The target was a YlxR family protein from Clostridia, and the sequence used may be only one domain of it. The binder was a 78-residue minibinder built mostly from helices. Every effect on binding described here came from a structure prediction model; nothing was measured at the bench.

Target sequence: MCVACRQMKEKKELIKVTKPKEGPIQIDETGKLPGRGAYVCKNPDCVKKAKKARGFERAFKCALPEDLYEKLDEVAKDG
Starting design: SVDVEKMTPEELAEYIKKIAEDYDEEDAKIVVKLAELVGELAKEKGPKEGFKAVIELVKEDEDAADIIQDLYFLLFDQ

Here is the predicted structure of the unmutated complex.
Amino acid sequence: MCVACRQMKEKKELIKVTKPKEGPIQIDETGKLPGRGAYVCKNPDCVKKAKKARGFERAFKCALPEDLYEKLDEVAKDG
Amino acid sequence: SVDVEKMTPEELAEYIKKIAEDYDEEDAKIVVKLAELVGELAKEKGPKEGFKAVIELVKEDEDAADIIQDLYFLLFDQ
């Protein structure tokens, strides 16, 4: 489910971000990294909405890497 | 590779509980509870349909809905 629009989407329509038990929060391109996943649509508007609403911070209940939303925006534009 | 659709309901619940070890303590508790629900519904509907029933059951709880969707992608690779 997209953290911005809250719609159920197919895996291929989403960008996955994984928070491992130990280690960095990062974009999970394979979908196989261990840890909790959270998702946003491959859509620049959803990425902007997620940033404004702090959607990933609320999902993970912690601060994020400084450049996460910028990296997400790049992936969403390329997709 | 593991074929979750061939698991018994008990095997599926235990497999999901092992995945909980990859989560922090608070989320792991949610994963364990979801595993138990999946095990119960899989007895009636089989692994995949039981799992989908749990997705619908918890859709109003944002944390549970996000986690069960994440587990569905991991196990059934949609």
């Amino acid at each position: 489910m997209c953290v911005a629009c809250r719609q159920m989407k197919e895996k291929k329509e989403l960008i996955k971000v994984t928070k491992p038990k130990e280690g960095p929060i990062q974009i999970d391109e394979t979908g196989k990294l261990p840890g909790r996943g959270a998702y946003v649509c491959k859509n620049p508007d959803c990425v902007k909405k997620a940033k404004k609403a702090r959607g990933f911070e609320r999902a993970f209940k912690c601060a994020l890497p400084e450049d996460l939303y910028e990296k997400l925006d790049e992936v969403a534009k390329d997709g | 590779s593991v074929d979750v659709e061939k698991m018994t309901p008990e095997e599926l619940a235990e497999y999901i509980k092992k995945i909980a070890e990859d989560y922090d303590e608070e989320d792991a508790k949610i994963v364990v509870k979801l595993a138990e629900l999946v095990g119960e519904l899989a007895k009636e509907k089989g692994p995949k349909e039981g799992f989908k029933a749990v997705i619908e059951l918890v859709k109003e709880d944002e944390d549970a809905a996000d986690i069960i969707q994440d587990l569905y992608f991991l196990l059934f690779d949609q």

The starting design faced a target surface rich in lysine and arginine. Its last long helix did much of the work. There, Asp70 paired with the target's Lys16 and hydrogen-bonded to its Tyr39 and the backbone of its Gly37, while Phe73 packed on the target's Lys11, Leu14 and Tyr39. Asp66 paired with the target's Arg6, and Asp63 with its Arg36 and Lys61. A second patch came from earlier in the chain: Asp22 packed on the target's Pro34, Tyr23 on its Gly35 and Arg36, and Asp24 and Asp27 paired with its Lys19 and Arg36. This was the first reference. Each design below was compared with the reference of the moment.

## Design 1: positions 37, 66 and 70

The mutations were lysine in place of Leu37, asparagine in place of Asp66 and asparagine in place of Asp70. Leu37 had no steady target contact; the two aspartates made the contacts described above.

Triple mutant vs. the reference (predicted binding): a large advantage to the reference, which stayed unchanged.

Asn66 hydrogen-bonded to the backbone of the target's Gly37, and Asn70 to the target's Lys16, Tyr39 and the backbone of Gly35. Asparagine is uncharged, so the likely cost was the loss of both salt bridges to a basic surface.

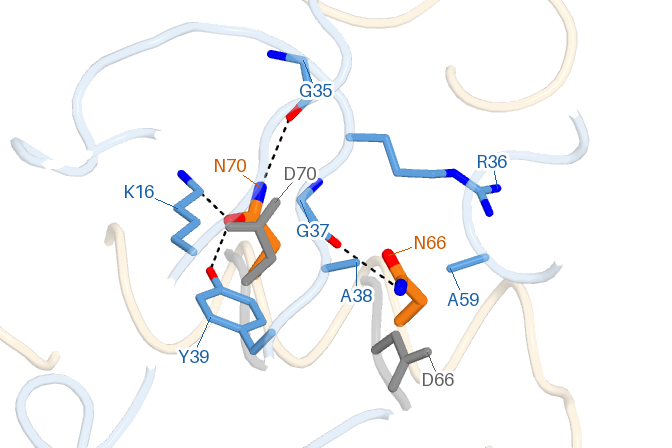
Asparagine in place of Asp66 and Asp70 (old side chains gray, new ones orange, target blue), near the target's Lys16, Gly37 and Tyr39. Throughout, dashed lines are the polar contacts of just the one model drawn; the text counts only contacts that most of the models share.

## Design 2: positions 23 and 62

Here alanine took the place of Tyr23, which packed on the target's Gly35 and Arg36, and leucine the place of Glu62, which packed on its Arg6.

Taken on its own, this pair of mutations was predicted to disfavor binding strongly. The reference stayed.

Ala23 made only slight contact with the target's Lys21, whereas Leu62 packed on its Arg6 and Arg58. Alanine was probably too small to replace the tyrosine ring, though the pair was not tested separately.

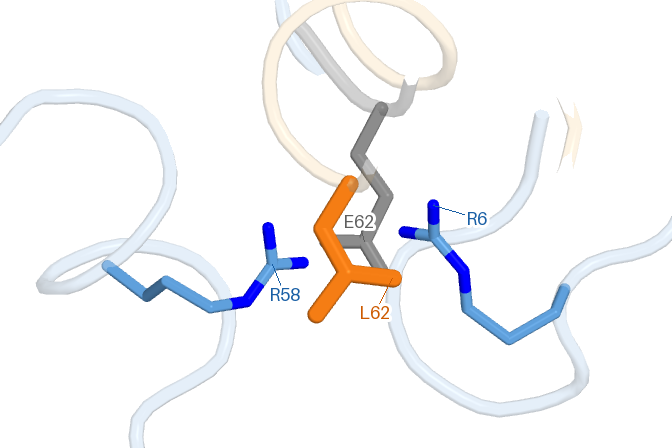
Leucine in place of Glu62, near the target's Arg6 and Arg58.

## Design 3: positions 67 and 73

Glutamine replaced Ile67, which packed on the target's Arg36, and leucine replaced Phe73, which packed on its Lys11, Leu14 and Tyr39.

With both mutations in place, predicted binding stayed about level, and the reference was kept.

Gln67 still packed on Arg36. Leu73 kept only Tyr39 as a packing partner, though its backbone hydrogen-bonded to the target's Lys11. Leucine is also greasy, which may be why the smaller side chain was tolerated.

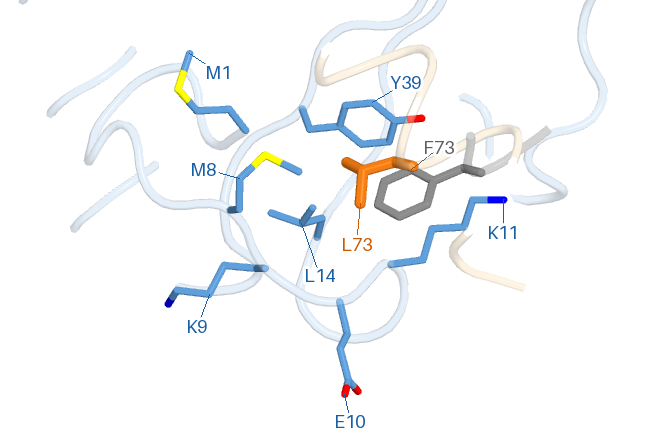
Leucine in place of Phe73, near the target's Lys11, Leu14 and Tyr39.

## Design 4: positions 30, 73 and 74

The mutations were lysine in place of Ile30, which had no steady contact, tyrosine in place of Phe73, with its packing on Lys11, Leu14 and Tyr39, and glutamine in place of Leu74, which only grazed the target's Gly31.

As long as the three were included, the design was expected to outbind the reference. All three were carried forward.

Tyr73 kept the packing of the old ring and added hydrogen bonds to the backbone of the target's Met1 and Lys9, a likely source of the gain. Gln74 made only slight contact, and Lys30 sat near the like-charged Lys61 of the target.

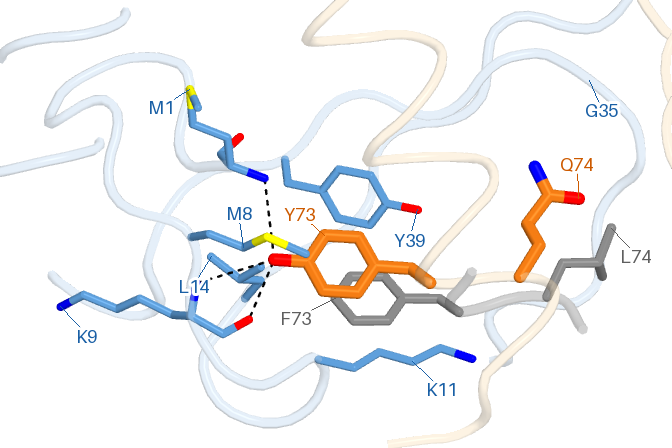
Tyrosine in place of Phe73 and glutamine in place of Leu74, near the target's Met1, Lys9, Leu14 and Tyr39.

## Design 5: positions 2, 32 and 47

Lysine replaced Val2, proline replaced Val32 and isoleucine replaced Pro47. None of the old residues had a steady target contact.

Triple mutant vs. the reference (predicted binding): advantage to the mutant, which became the new reference.

The new residues did not touch the target steadily either. Elsewhere, Lys30 no longer sat close to the target's Lys61, but Asp63 lost its salt bridge with Arg36 and Ile67 its packing there. The contacts do not explain the gain.

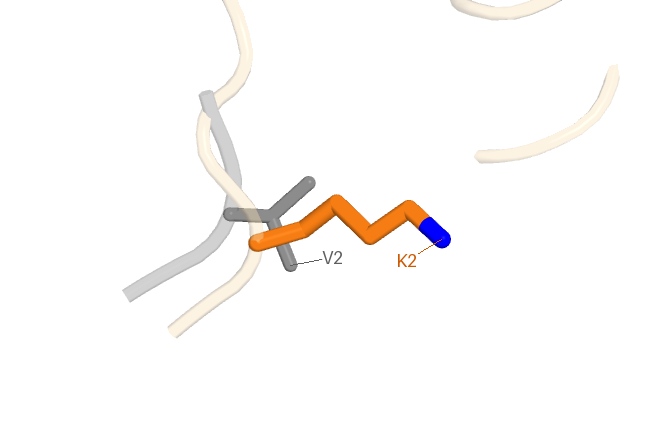
Lysine in place of Val2, with no target residue close enough to be drawn.

## Design 6: positions 21, 62 and 67

Leucine replaced Glu21, which only brushed the target's Lys21; proline replaced Glu62, which now paired with its Arg6 and Arg58; and leucine replaced Ile67, by then in slight contact with its Arg36.

Taken on its own, this set of mutations appeared, in the predictions, to disfavor binding. The reference stayed.

Leu67 packed on Arg36, but Pro62 hardly reached Arg6 and Leu21 was no closer than before. Proline is short and uncharged, so the lost hold on the two arginines may have contributed.

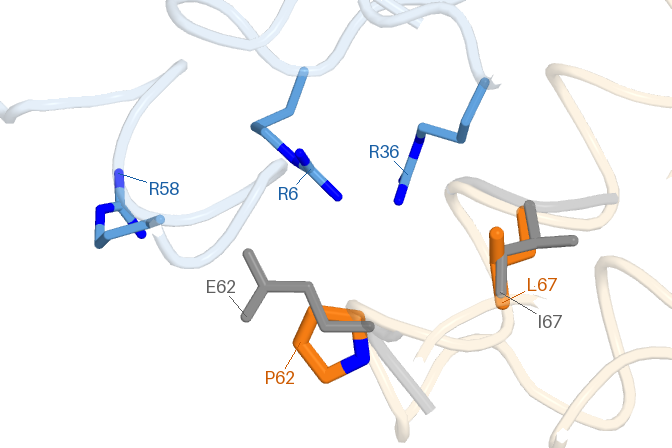
Proline in place of Glu62 and leucine in place of Ile67, near the target's Arg6, Arg36 and Arg58.

## Design 7: positions 21 and 22

Tyrosine replaced Glu21, still in slight contact with the target's Lys21. Asparagine replaced Asp22, which packed on its Pro34 and shared a backbone-to-backbone hydrogen bond with its Lys21.

With both mutations in place, predicted binding fell, and neither was kept.

Asn22 preserved both contacts of the old aspartate, and Tyr21 did little more than Glu21 had. Gln74 even gained a hydrogen bond to the backbone of the target's Gly35. The contacts do not account for the drop.

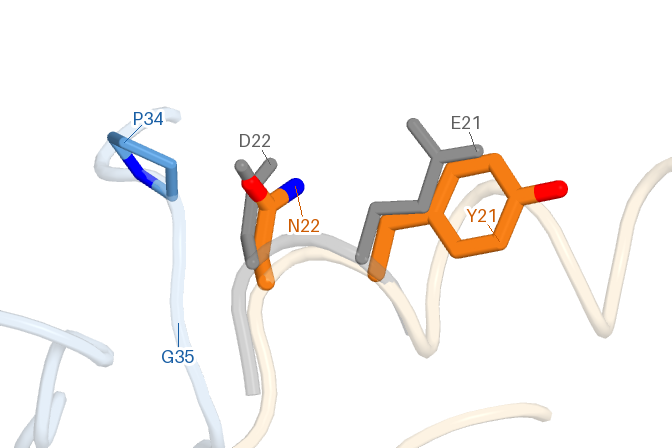
Tyrosine in place of Glu21 and asparagine in place of Asp22, near the target's Pro34 and Gly35.

## Design 8: positions 22, 72 and 73

Methionine replaced Asp22, with its contacts to Pro34 and Lys21. Lysine replaced Tyr72, which packed on the target's Met8. Leucine replaced Tyr73, which packed on Lys11, Leu14 and Tyr39 and hydrogen-bonded to the backbone of Met1 and Lys9.

As long as these mutations were included, the design was expected to underperform the reference, which stayed.

Met22 still packed on Pro34, Lys72 had no steady contact, and Leu73 packed only on Lys11 and Tyr39. Leucine cannot form the side-chain hydrogen bonds that Tyr73 made, one plausible cause among three mutations.

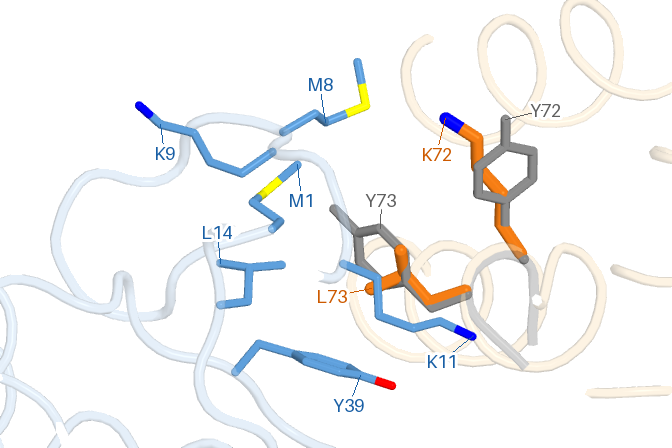
Lysine in place of Tyr72 and leucine in place of Tyr73, near the target's Met1, Met8, Lys9 and Tyr39.

## Design 9: positions 22 and 69

Asparagine again replaced Asp22, this time alongside alanine in place of Gln69, which packed on the target's Met1 and Met8 and hydrogen-bonded to the backbone of Met1.

Double mutant vs. the reference (predicted binding): advantage to the mutant. Both mutations were carried forward.

Asn22 packed on Pro34 and Ala69 on Met8. Elsewhere, Asp27 gained a salt bridge with the target's Lys61, and Gln74 a hydrogen bond to the backbone of Gly35. These polar gains may have outweighed the lost contacts, but neither mutation can be credited alone.

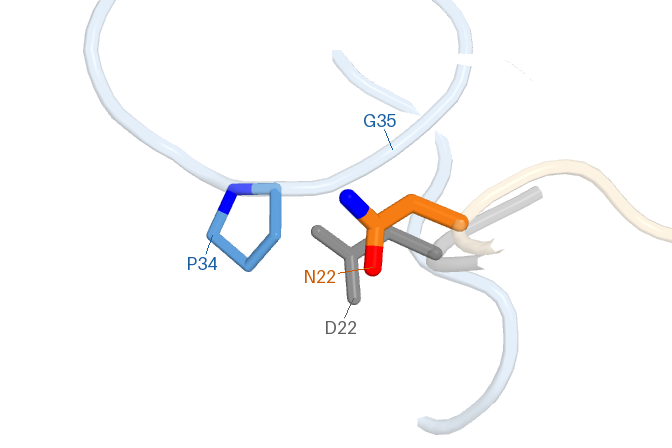
Asparagine in place of Asp22, near the target's Pro34 and Gly35.

## Design 10: positions 27, 62 and 70

Glutamate replaced Asp27, which paired with the target's Arg36 and Lys61. Leucine replaced Glu62, which paired with Arg6 and Arg58. Serine replaced Asp70, which packed on Arg36, Gly37 and Tyr39 and hydrogen-bonded to Tyr39 and the backbone of Gly37.

Taken on its own, this set was predicted to disfavor binding by a wide margin. The reference stayed.

Glu27 kept only the Arg36 salt bridge, Leu62 packed on Arg58, and Ser70 kept only its contacts with Gly37. Serine is smaller than aspartate and uncharged, which probably weakened the center of the interface.

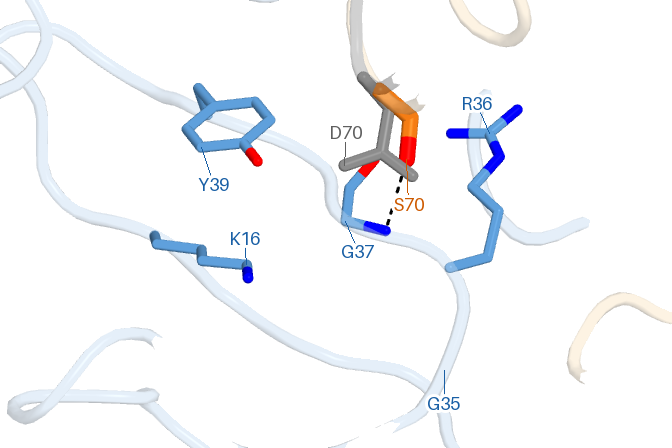
Serine in place of Asp70, near the target's Arg36, Gly37 and Tyr39.

## Design 11: positions 15 and 63

Alanine replaced Tyr15, which had no steady target contact, and tyrosine replaced Asp63, which paired with the target's Lys61.

With both mutations in place, predicted binding rose, and they joined the reference.

Tyr63 packed on the target's Ala59 and Lys61, while Ala15 touched nothing steadily. The broad aromatic ring probably offered more packing surface than the aspartate had, although the two mutations were never separated.

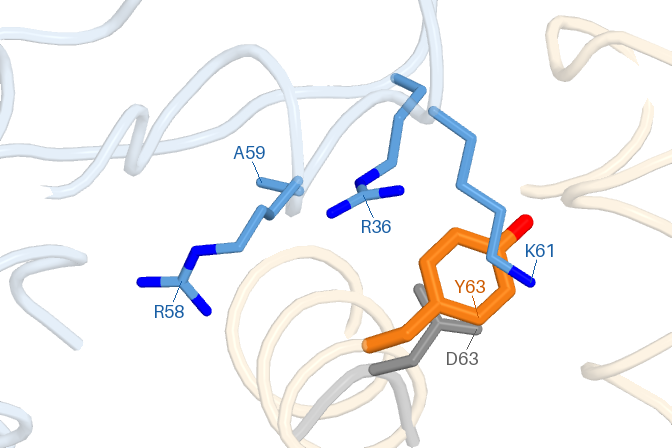
Tyrosine in place of Asp63, near the target's Arg58, Ala59 and Lys61.

## Design 12: positions 66, 69 and 74

Asparagine replaced Asp66, which paired with the target's Arg6; glutamine replaced Ala69, which now packed on Met1; and aspartate replaced Gln74, which hydrogen-bonded to the backbone of Gly35.

As long as these mutations were included, the design was expected to underperform the reference, which stayed.

Asn66 hydrogen-bonded to the target's Arg36 and the backbone of Gly37, Gln69 reached Met1 and Tyr39, and Asp74 paired with Lys16. Despite these new contacts, losing the charge opposite Arg6 may have hurt.

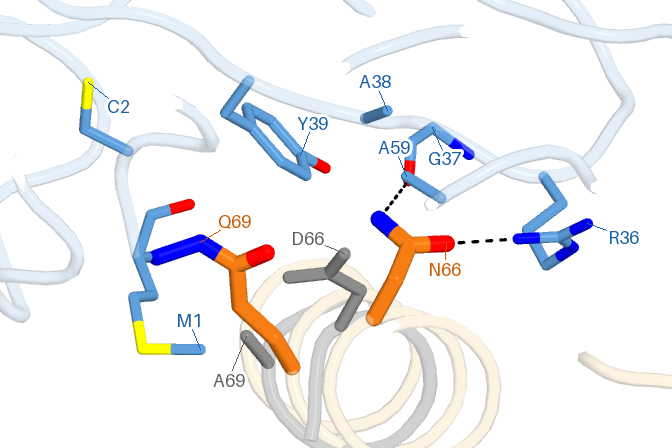
Asparagine in place of Asp66 and glutamine in place of Ala69, near the target's Met1, Arg36, Gly37 and Tyr39.

## Design 13: positions 22, 69 and 74

Tyrosine replaced Asn22, which packed on the target's Pro34; arginine replaced Ala69, which packed on Met1; and leucine replaced Gln74, with its hydrogen bond to the backbone of Gly35.

Triple mutant vs. the reference (predicted binding): a large advantage to the reference, which stayed.

Tyr22 packed widely, on Lys21, Pro34, Gly35 and Arg36, but Leu74 had no steady contact. Arg69 packed on Met1 and Tyr39 yet lay close to the target's Arg36, where like charges probably repelled.

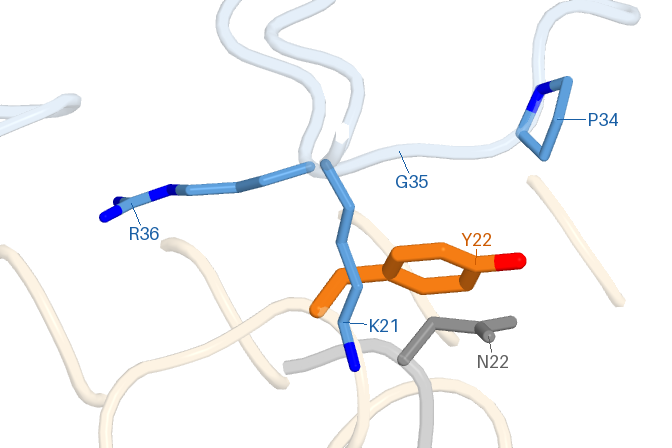
Tyrosine in place of Asn22, with the old binder laid onto the new pose, near the target's Lys21, Pro34, Gly35 and Arg36.

## Design 14: positions 62, 63 and 66

Methionine replaced Glu62, which packed on the target's Arg6 and paired with Arg58. Phenylalanine replaced Tyr63, which packed on Ala59 and Lys61. Glutamate replaced Asp66, the partner of Arg6.

Taken on its own, this set appeared binding-neutral in the predictions, and the reference was kept.

Met62 packed on Val3, Arg6, Gly55, Arg58 and Ala59, and Phe63 on Phe60 and Lys61. Glu66 packed on Met1, Val3 and Ala59 and hydrogen-bonded to the backbone of Tyr39. The added greasy packing may have offset the lost salt bridges.

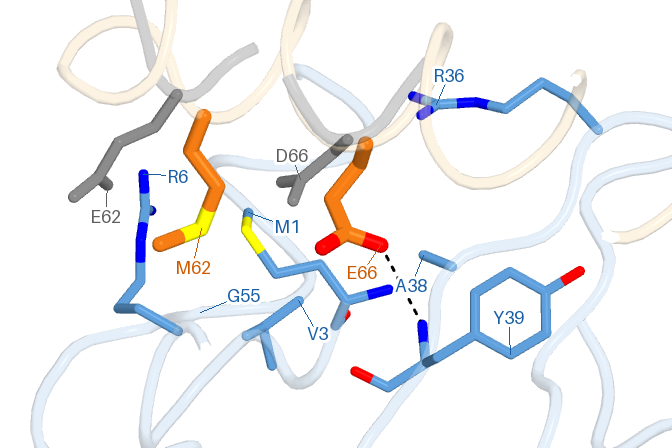
Methionine in place of Glu62 and glutamate in place of Asp66, near the target's Met1, Val3, Arg6 and Tyr39.

## Design 15: positions 26 and 62

Valine replaced Glu26, which packed on and paired with the target's Lys61, and aspartate replaced Glu62, with its contacts to Arg6 and Arg58.

With both mutations in place, predicted binding stayed about level, and the reference did not change.

Val26 still packed on Lys61, without the salt bridge. Asp62 paired with both arginines, presumably because it kept the negative charge.

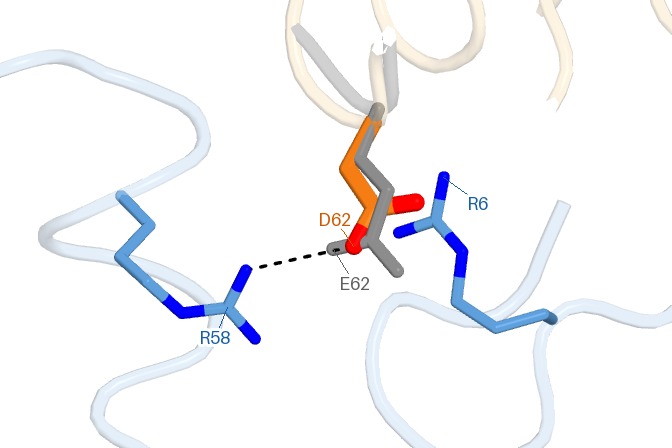
Aspartate in place of Glu62, near the target's Arg6 and Arg58.

## Design 16: positions 26 and 66

Glycine replaced Glu26, with its packing and salt bridge to Lys61, and glutamate replaced Asp66, the partner of Arg6.

As long as both were included, the design was expected to track the reference closely. The reference stayed.

Gly26 had no steady contact. Glu66 kept the salt bridge with Arg6 and packed on Met1, Val3 and Ala59, which may have made up for the contacts lost at position 26.

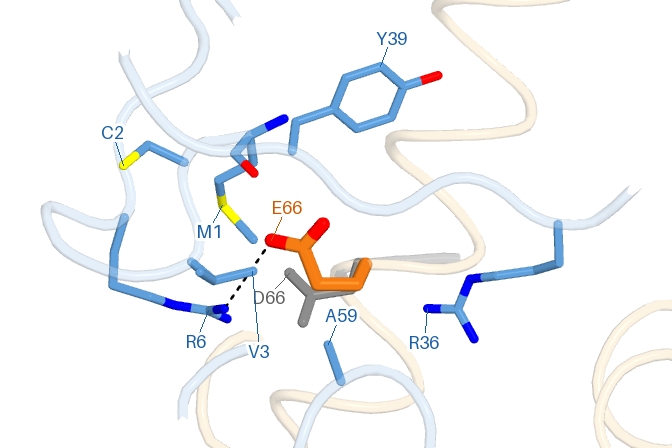
Glutamate in place of Asp66, near the target's Met1, Val3, Arg6 and Ala59.

## The final design

The overall best was Design 11, which carried the mutations of Designs 4, 5, 9 and 11 and was predicted to bind far better than the starting design.

Final design: SKDVEKMTPEELAEAIKKIAENYDEEDAKKVPKLAELVGELAKEKGIKEGFKAVIELVKEDEYAADIIADLYYQLFDQ

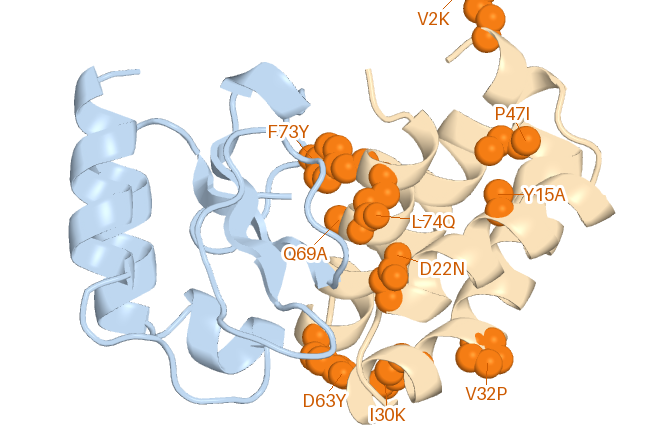
The whole final complex, target pale blue and binder pale orange, with the side chains that differ from the start shown as orange spheres.

## What this target wanted from a binder

The predictions favored acidic side chains facing the target's basic surface, above all at positions 66 and 70. Both designs with asparagine at 66 ranked lower, while both with glutamate there held level. Asparagine and serine at 70 each appeared in designs that ranked far lower, always with other mutations.

Position 73 favored a ring that could also hydrogen-bond: tyrosine came in with a gain. Leucine there was tolerated once in place of phenylalanine, but accompanied a loss in place of tyrosine. Position 63 favored an aromatic, tyrosine or phenylalanine, against Ala59 and Lys61. Tyr23 looked worth keeping, though alanine there was tried only alongside another mutation.

Position 62 was less simple. Glutamate, aspartate and methionine all served, while leucine and proline appeared only in weaker designs. Position 26 seemed forgiving, since valine and glycine both held level with their partner mutations.

At 69, small alanine was favored over glutamine and, especially, arginine; at 74, glutamine was favored over leucine and aspartate. At 22, asparagine sat in both a better and a worse design, so its own effect remains open, while methionine and tyrosine came only with losses. What the predictions advised against was removing acids near the target's arginines, or placing a new positive charge beside Arg36.